# Designing a minibinder against ribosomal protein uS9

The target is uS9, a protein of the small ribosomal subunit, here from Pseudomonadota.

Target sequence: MSSKTENKSEQNNANLEADAPKLDKAGRAYATGRRKNSICRLWLKRGKGEFTINGKPLREYVKRQVLEIDALKPFVLTNTMGGFDVMCTVVGGGLSGQAGAIRHALSRALCNFDPANRTVLKREGLLTRDSRAVERKKMGKKKARKSFQFSKR

Starting binder sequence: SESERRLGAVERMIALIEDTLRQQGLDPGNPTDEQRDLLQMLRILFAQRKQRRRQARRDARAAARQ

The predicted pose of the binder on its target:
């Protein structure tokens, strides 16, 4: 049994979230991600920069450069470009929603691989499923423009 | 070769963002704020990795001369 010395992980568990690496025996981090009707399951391991989606290379699958950039954004923010291999499967929705699901899953997998990644990814909003839904929801009930403007003075 | 692959990955991402800006009718010298931040970050990463490779080659050359 490797990892018998869990003294450090017990200290991290005192923080409630179990903020320690979550890797399988092969050293892979797993996560799911969602965007609208799209669901992504993603496996992340150290490697040489391969990225496959449903058995196809990333660019070939998403077809558009904007979607490719969106999916890779977590790697840029964590300074890990080219250091990981990714394999994922994605179902549901259109390609734009699927790219968002992949980005979400990759962000969560990076946190599972190394919890130090959480700070930057949370700050950039990549750990939430619906980054844009909050602003539009429940807006019909009030004119909140004045209140928010005052607080930003 | 691993450091070479990682340097190449950063370089490829830089090229991808620059090409995307060109397709949108934007000069690479006038990107959106988000793309500008990503590009600057990648250029810094590229320079750092390139310098590490140069230093490693200098150290190896110096060791061979001793």

The site follows a target helix from polar Q65 and E68, across hydrophobic I69, L72, V76 and L77, into a loop carrying N79, M81, G82 and G83. The 66-residue binder lays two helices against it. All structures and binding effects described here are model predictions, not experimental results. Each mutant is made from, and compared with, the best design so far, called the incumbent.

## 1. R6M and A9L

Binder R6 lies against target G82 and G83, near the like charge of target R46, while binder A9 touches target M81. With both replaced, the modelled interaction gets much weaker, and no reliable pose emerges. Leucine may crowd M81, or the loop may need arginine's polar tip.

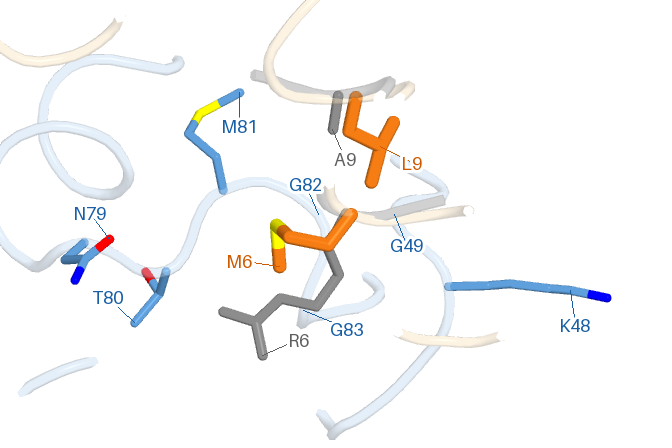
R6M and A9L are laid onto the earlier pose near target N79 to G83, with old side chains in gray, new ones in orange and target residues in blue. Dashes in these pictures mark polar contacts in a single prediction; a bond that most other predictions lack is treated as absent in the text.

## 2. Q40L

Q40, on the binder's second helix, has no lasting contact with the target. Leucine makes the modelled interaction far weaker and leaves the binder's placement uncertain. The contacts do not explain this loss.

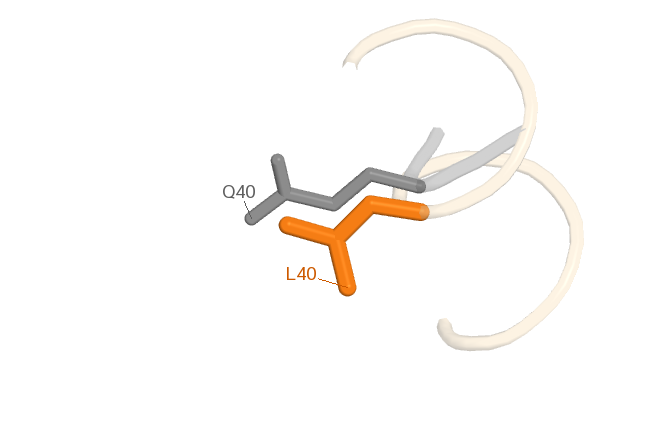
Q40L is laid onto the earlier pose, with no target residue near enough to draw.

## 3. R5G and L42F

Binder R5 grazes target K48, and L42, on the second helix, rests on target V76. The modelled interaction weakens sharply, with no dependable pose. Glycine could loosen the first helix, and phenylalanine could be too bulky beside V76; either might be responsible.

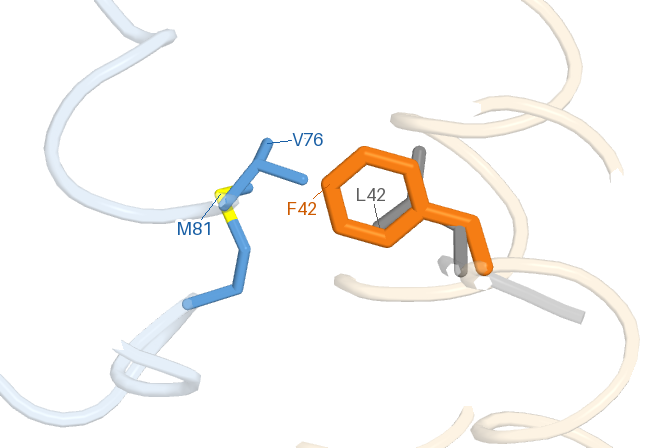
L42F is shown on the earlier pose beside target V76 and M81.

## 4. Q40H and R49M

On the binder's second helix, Q40 has no steady partner and R49 hydrogen-bonds to target N79. The modelled interaction gets stronger, and this mutant becomes the incumbent.

Neither new side chain holds a contact, but binder R5 now packs against target K48, and binder R6 hydrogen-bonds to the backbone of target M81. The benefit may come from better seating of the first helix, though neither change can be credited alone.

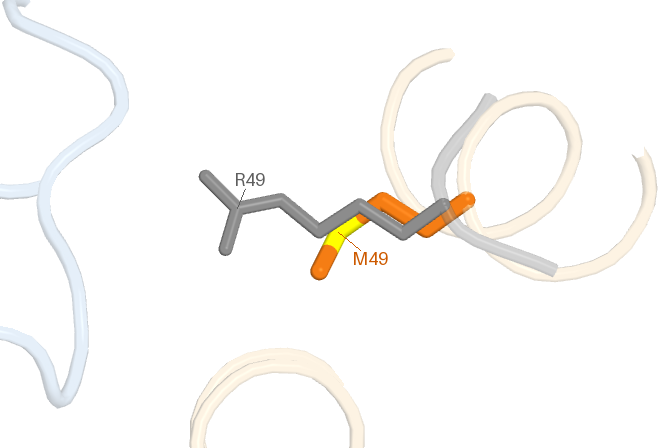
R49M is shown with the old binder laid onto the new pose and no target residue within drawing range.

## 5. M13Q and L16D

On the first helix, binder M13 covers target I69, L72, V76 and M81, while binder L16 meets target Q65, E68 and I69. This pair of changes gives a much weaker modelled interaction and no trustworthy pose. Polar groups probably suit the hydrophobic patch poorly, and aspartate may also repel E68.

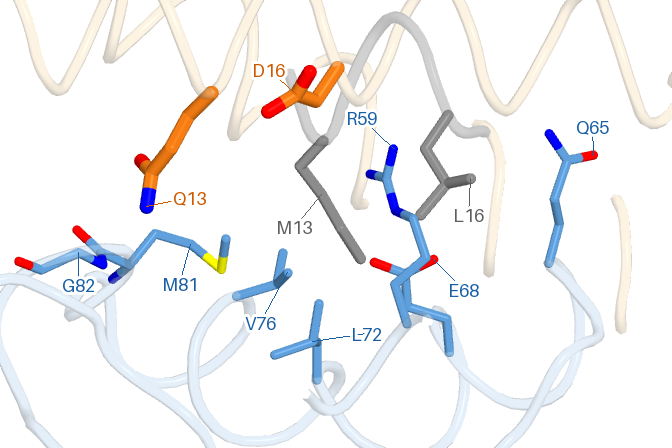
M13Q and L16D are laid onto the earlier pose near target Q65, E68, L72, V76 and M81.

## 6. R5Y and E34A

Binder R5 rests on target K48, and binder E34 forms a salt bridge with target K73 close to the like-charged D70. The modelled interaction becomes far weaker.

Y5 keeps the K48 contact and adds a hydrogen bond to the backbone of target G47, whereas A34 has no steady partner. Losing the salt bridge is a plausible cause, although the tyrosine may share the blame.

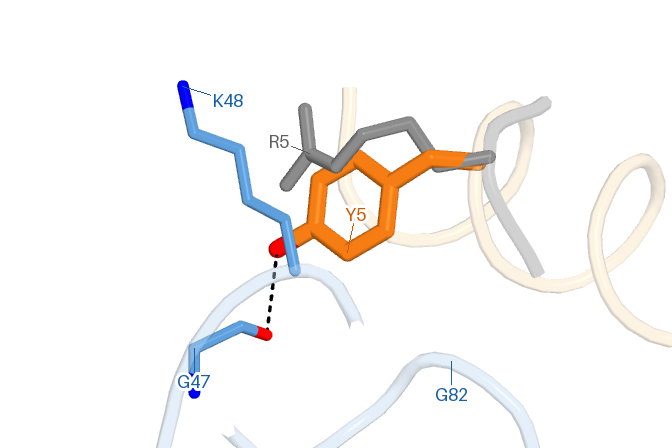
R5Y is shown beside target G47, K48 and G82.

## 7. R22E and M49R

Neither R22 on the binder's first helix nor M49 on its second consistently touches the target. Changing both weakens the modelled interaction.

The restored R49 only brushes target N79. Binder R6 loses its hydrogen bonds to the backbone of target N79 and M81 and sits near positively charged target R46. This fits a preference for methionine at position 49, but R22E clouds the comparison.

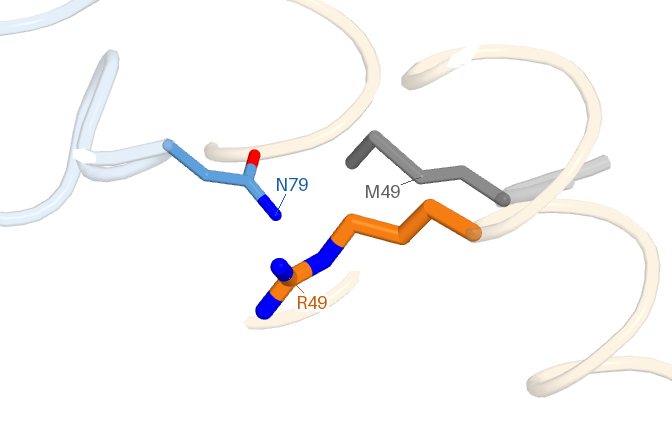
M49R is shown next to target N79.

## 8. Q23L and F46H

Binder Q23 hydrogen-bonds to target Q65, while F46, on the second helix, has no regular contact. The result is a stronger modelled interaction, and both changes pass into the incumbent.

L23 merely skims Q65, H46 finds no steady partner, and binder E34 gains packing against target K73. Since neither new residue adds a contact, the effect is probably indirect.

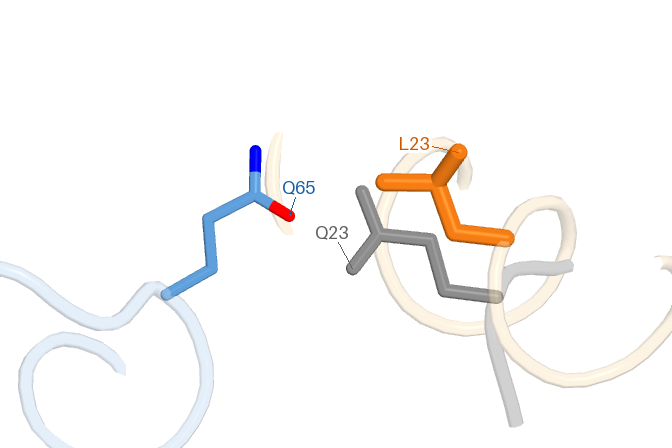
Q23L is shown next to target Q65.

## 9. R5Q and L16A

Binder R5 contacts target K48, and binder L16 sits against target Q65, E68 and I69. The modelled interaction is much weaker, and the binder cannot be placed reliably. Alanine is probably too short to fill leucine's space, though R5Q may contribute.

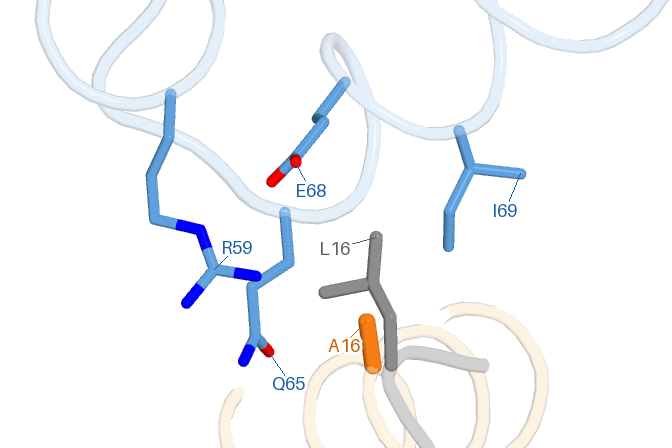
L16A is laid onto the earlier pose near target R59, Q65, E68 and I69.

## 10. R6Y and L45Y

Binder R6 hydrogen-bonds to the backbone of target N79 and M81 and touches G82; binder L45 leans on N79. With tyrosine at both positions, the modelled interaction weakens greatly and no clear pose remains. The rings may fit poorly against this loop, and tyrosine cannot reproduce arginine's array of hydrogen-bond donors.

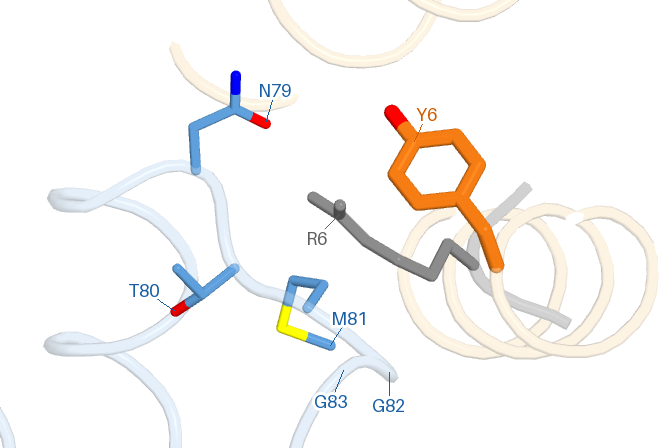
R6Y is shown on the earlier pose along target N79 to G83.

## 11. L23Q

Binder L23 makes only glancing contact with target Q65. Restoring glutamine leaves the modelled interaction about the same, so the incumbent keeps leucine.

The hydrogen bond to Q65 returns without evident benefit, perhaps because water serves these groups equally well. This points to F46H as the useful change in mutant 8, although its contacts do not show why.

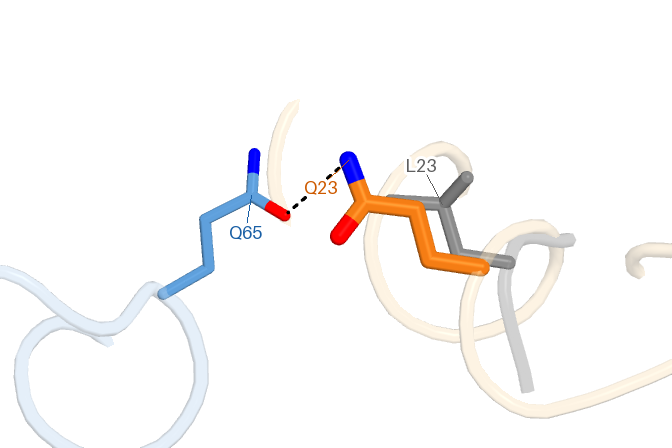
L23Q is shown beside target Q65.

## 12. L16N and D19Q

Binder L16 packs against target Q65, E68 and I69, and D19, a helical turn away, hydrogen-bonds to the same Q65. A far weaker modelled interaction follows, without a credible pose. As in mutants 5 and 9, losing leucine's hydrophobic bulk is a likely cause, but each of these carries a second change.

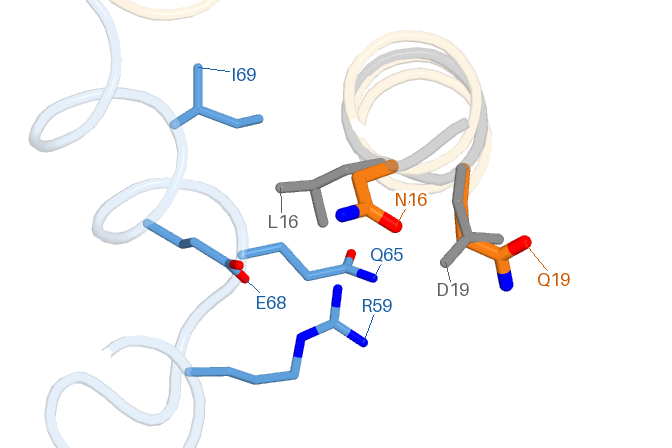
L16N and D19Q are laid onto the earlier pose by target R59, Q65, E68 and I69.

## 13. R5Q and M13V

Binder R5 touches target K48, while binder M13 spans target I69, L72, V76 and M81. Here the modelled interaction gets weaker.

Q5 still meets K48, but V13 retains only M81. Short, branched valine apparently cannot reach the target helix, which makes it the likelier source of the loss.

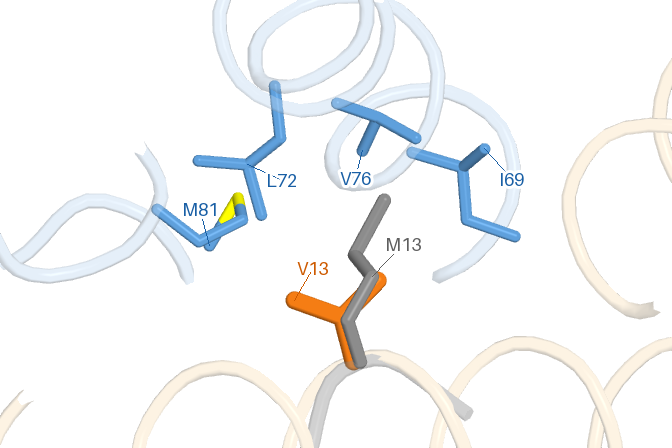
M13V is shown with target I69, L72, V76 and M81.

## 14. R6Q

Binder R6 lies on target G82 and donates hydrogen bonds to the backbone of target N79 and M81. Glutamine alone weakens the modelled interaction.

Q6 packs against target G82 and G83 but loses the backbone bonds. Arginine's length and donor groups seem to suit the loop's carbonyls, consistent with the losses in the mutants carrying methionine or tyrosine here.

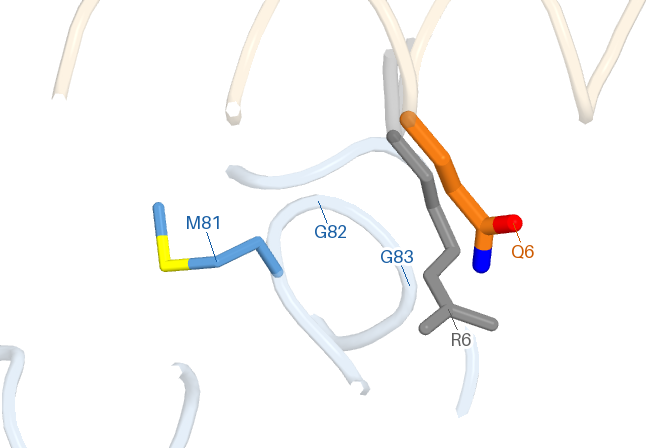
R6Q is shown near target M81, G82 and G83, with the old binder laid onto the new pose.

## 15. L23Q and A56V

Binder L23 brushes target Q65, and A56, far along the second helix, has no stable contact. The modelled interaction is essentially unchanged, and the incumbent stays. Q23 only grazes Q65 this time and V56 gains no partner, suggesting that both positions tolerate these changes.

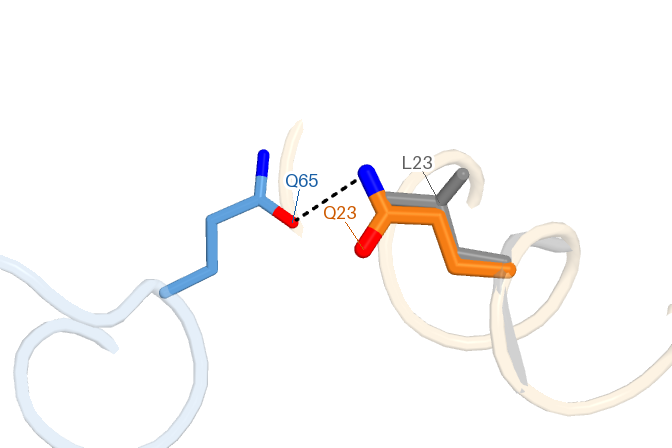
L23Q is shown alongside target Q65.

## 16. A9N and E34W

Binder A9 touches target M81. Binder E34, near target D70, packs against target K73 and forms salt bridges with it and target R103. The modelled interaction turns much weaker, leaving the pose unresolved. Tryptophan cannot replace those charge pairs, and asparagine may be too large or polar beside M81.

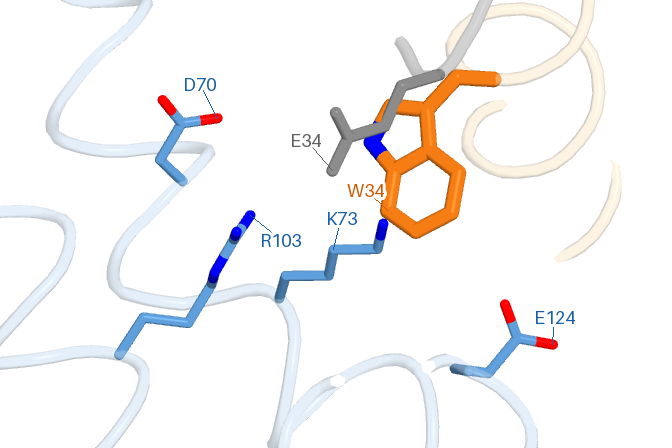
E34W is laid onto the earlier pose among target D70, K73, R103 and E124.

## 17. L38W

L38, on the binder's second helix, lies against target K73 and V76. Tryptophan here produces a far weaker modelled interaction.

W38 touches the same residues, but binder E34 loses its packing on K73 and its salt bridge to target R103, while binder R12 comes near the like charge of target R59. The large ring probably nudges the binder out of its preferred fit.

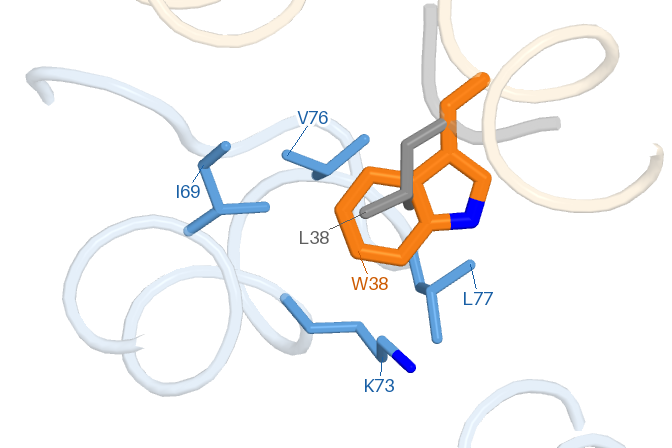
L38W is shown against target I69, K73, V76 and L77.

## 18. L26F

L26 sits in the loop between the binder's helices and has no persistent target contact. With phenylalanine, the modelled interaction gets much stronger, making this mutant the incumbent.

F26 has no steady contact either, but the pose shifts. Binder D37 gains a salt bridge to target K73, and binder E34 moves its packing from K73 to target V66, away from negatively charged target D70. Binder R6 loses its bond to the target N79 backbone and approaches target R46. The ring may alter how the two helices sit, improving the charge pairing around K73.

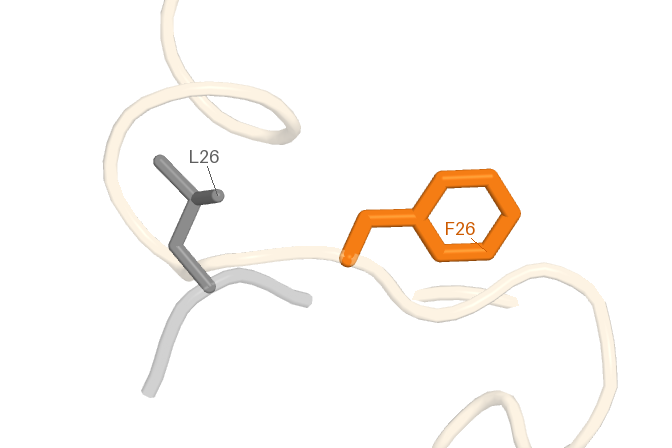
L26F is shown with the old binder laid onto the new pose and no target residue close enough to appear.

## The final design

The best design is mutant 18, which carries Q23L, L26F, Q40H, F46H and R49M. Its modelled interaction is much stronger than the starting binder's, and its interface is predicted with confidence.

Final sequence: SESERRLGAVERMIALIEDTLRLQGFDPGNPTDEQRDLLHMLRILHAQMKQRRRQARRDARAAARQ

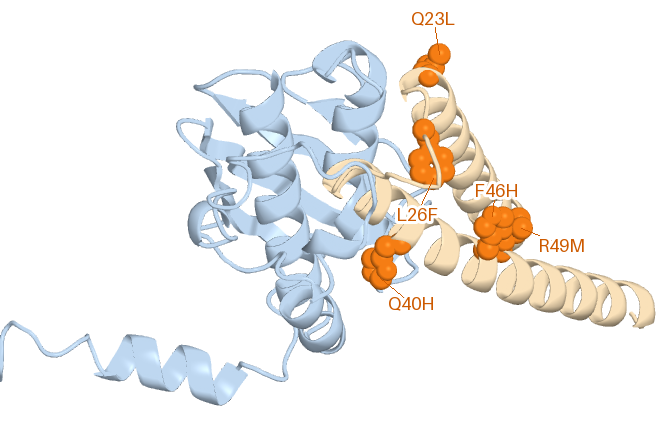
The whole final complex is shown with the target in pale blue, the binder in pale orange and side chains that differ from the start as orange spheres.

## What this target wants from a binder

The predictions favor a hydrophobic center on the binder's first helix: long, flexible M13 reaching across target I69, L72, V76 and M81, with L16 and I17 also covering I69. Toward one end, arginine is preferred at binder position 6 beside the target loop, and small A9 fits against M81. Toward the other, polar D19 and T20 of the binder hydrogen-bond to target Q65.

On the second helix, the favored design places aliphatic L38, M41 and L45 along target I69, K73 and V76, and gives K73 an acidic partner, D37 in the final pose. Polar residues line the edge, with binder H40 hydrogen-bonding to target E124, binder Q48 to the backbone of target V76, and binder R52 to target N79.

The predictions disfavor binder changes R6Q, L38W and Q40L individually. Paired changes also argue, less directly, against short or polar residues at 13 and 16, larger ones at 9, 42 and 45, and removing the acid at 34. The predicted gains come with new side chains that make little direct contact when introduced, so the favored approach is to preserve the hydrophobic center and vary the positions that may affect how it sits, such as the connecting loop.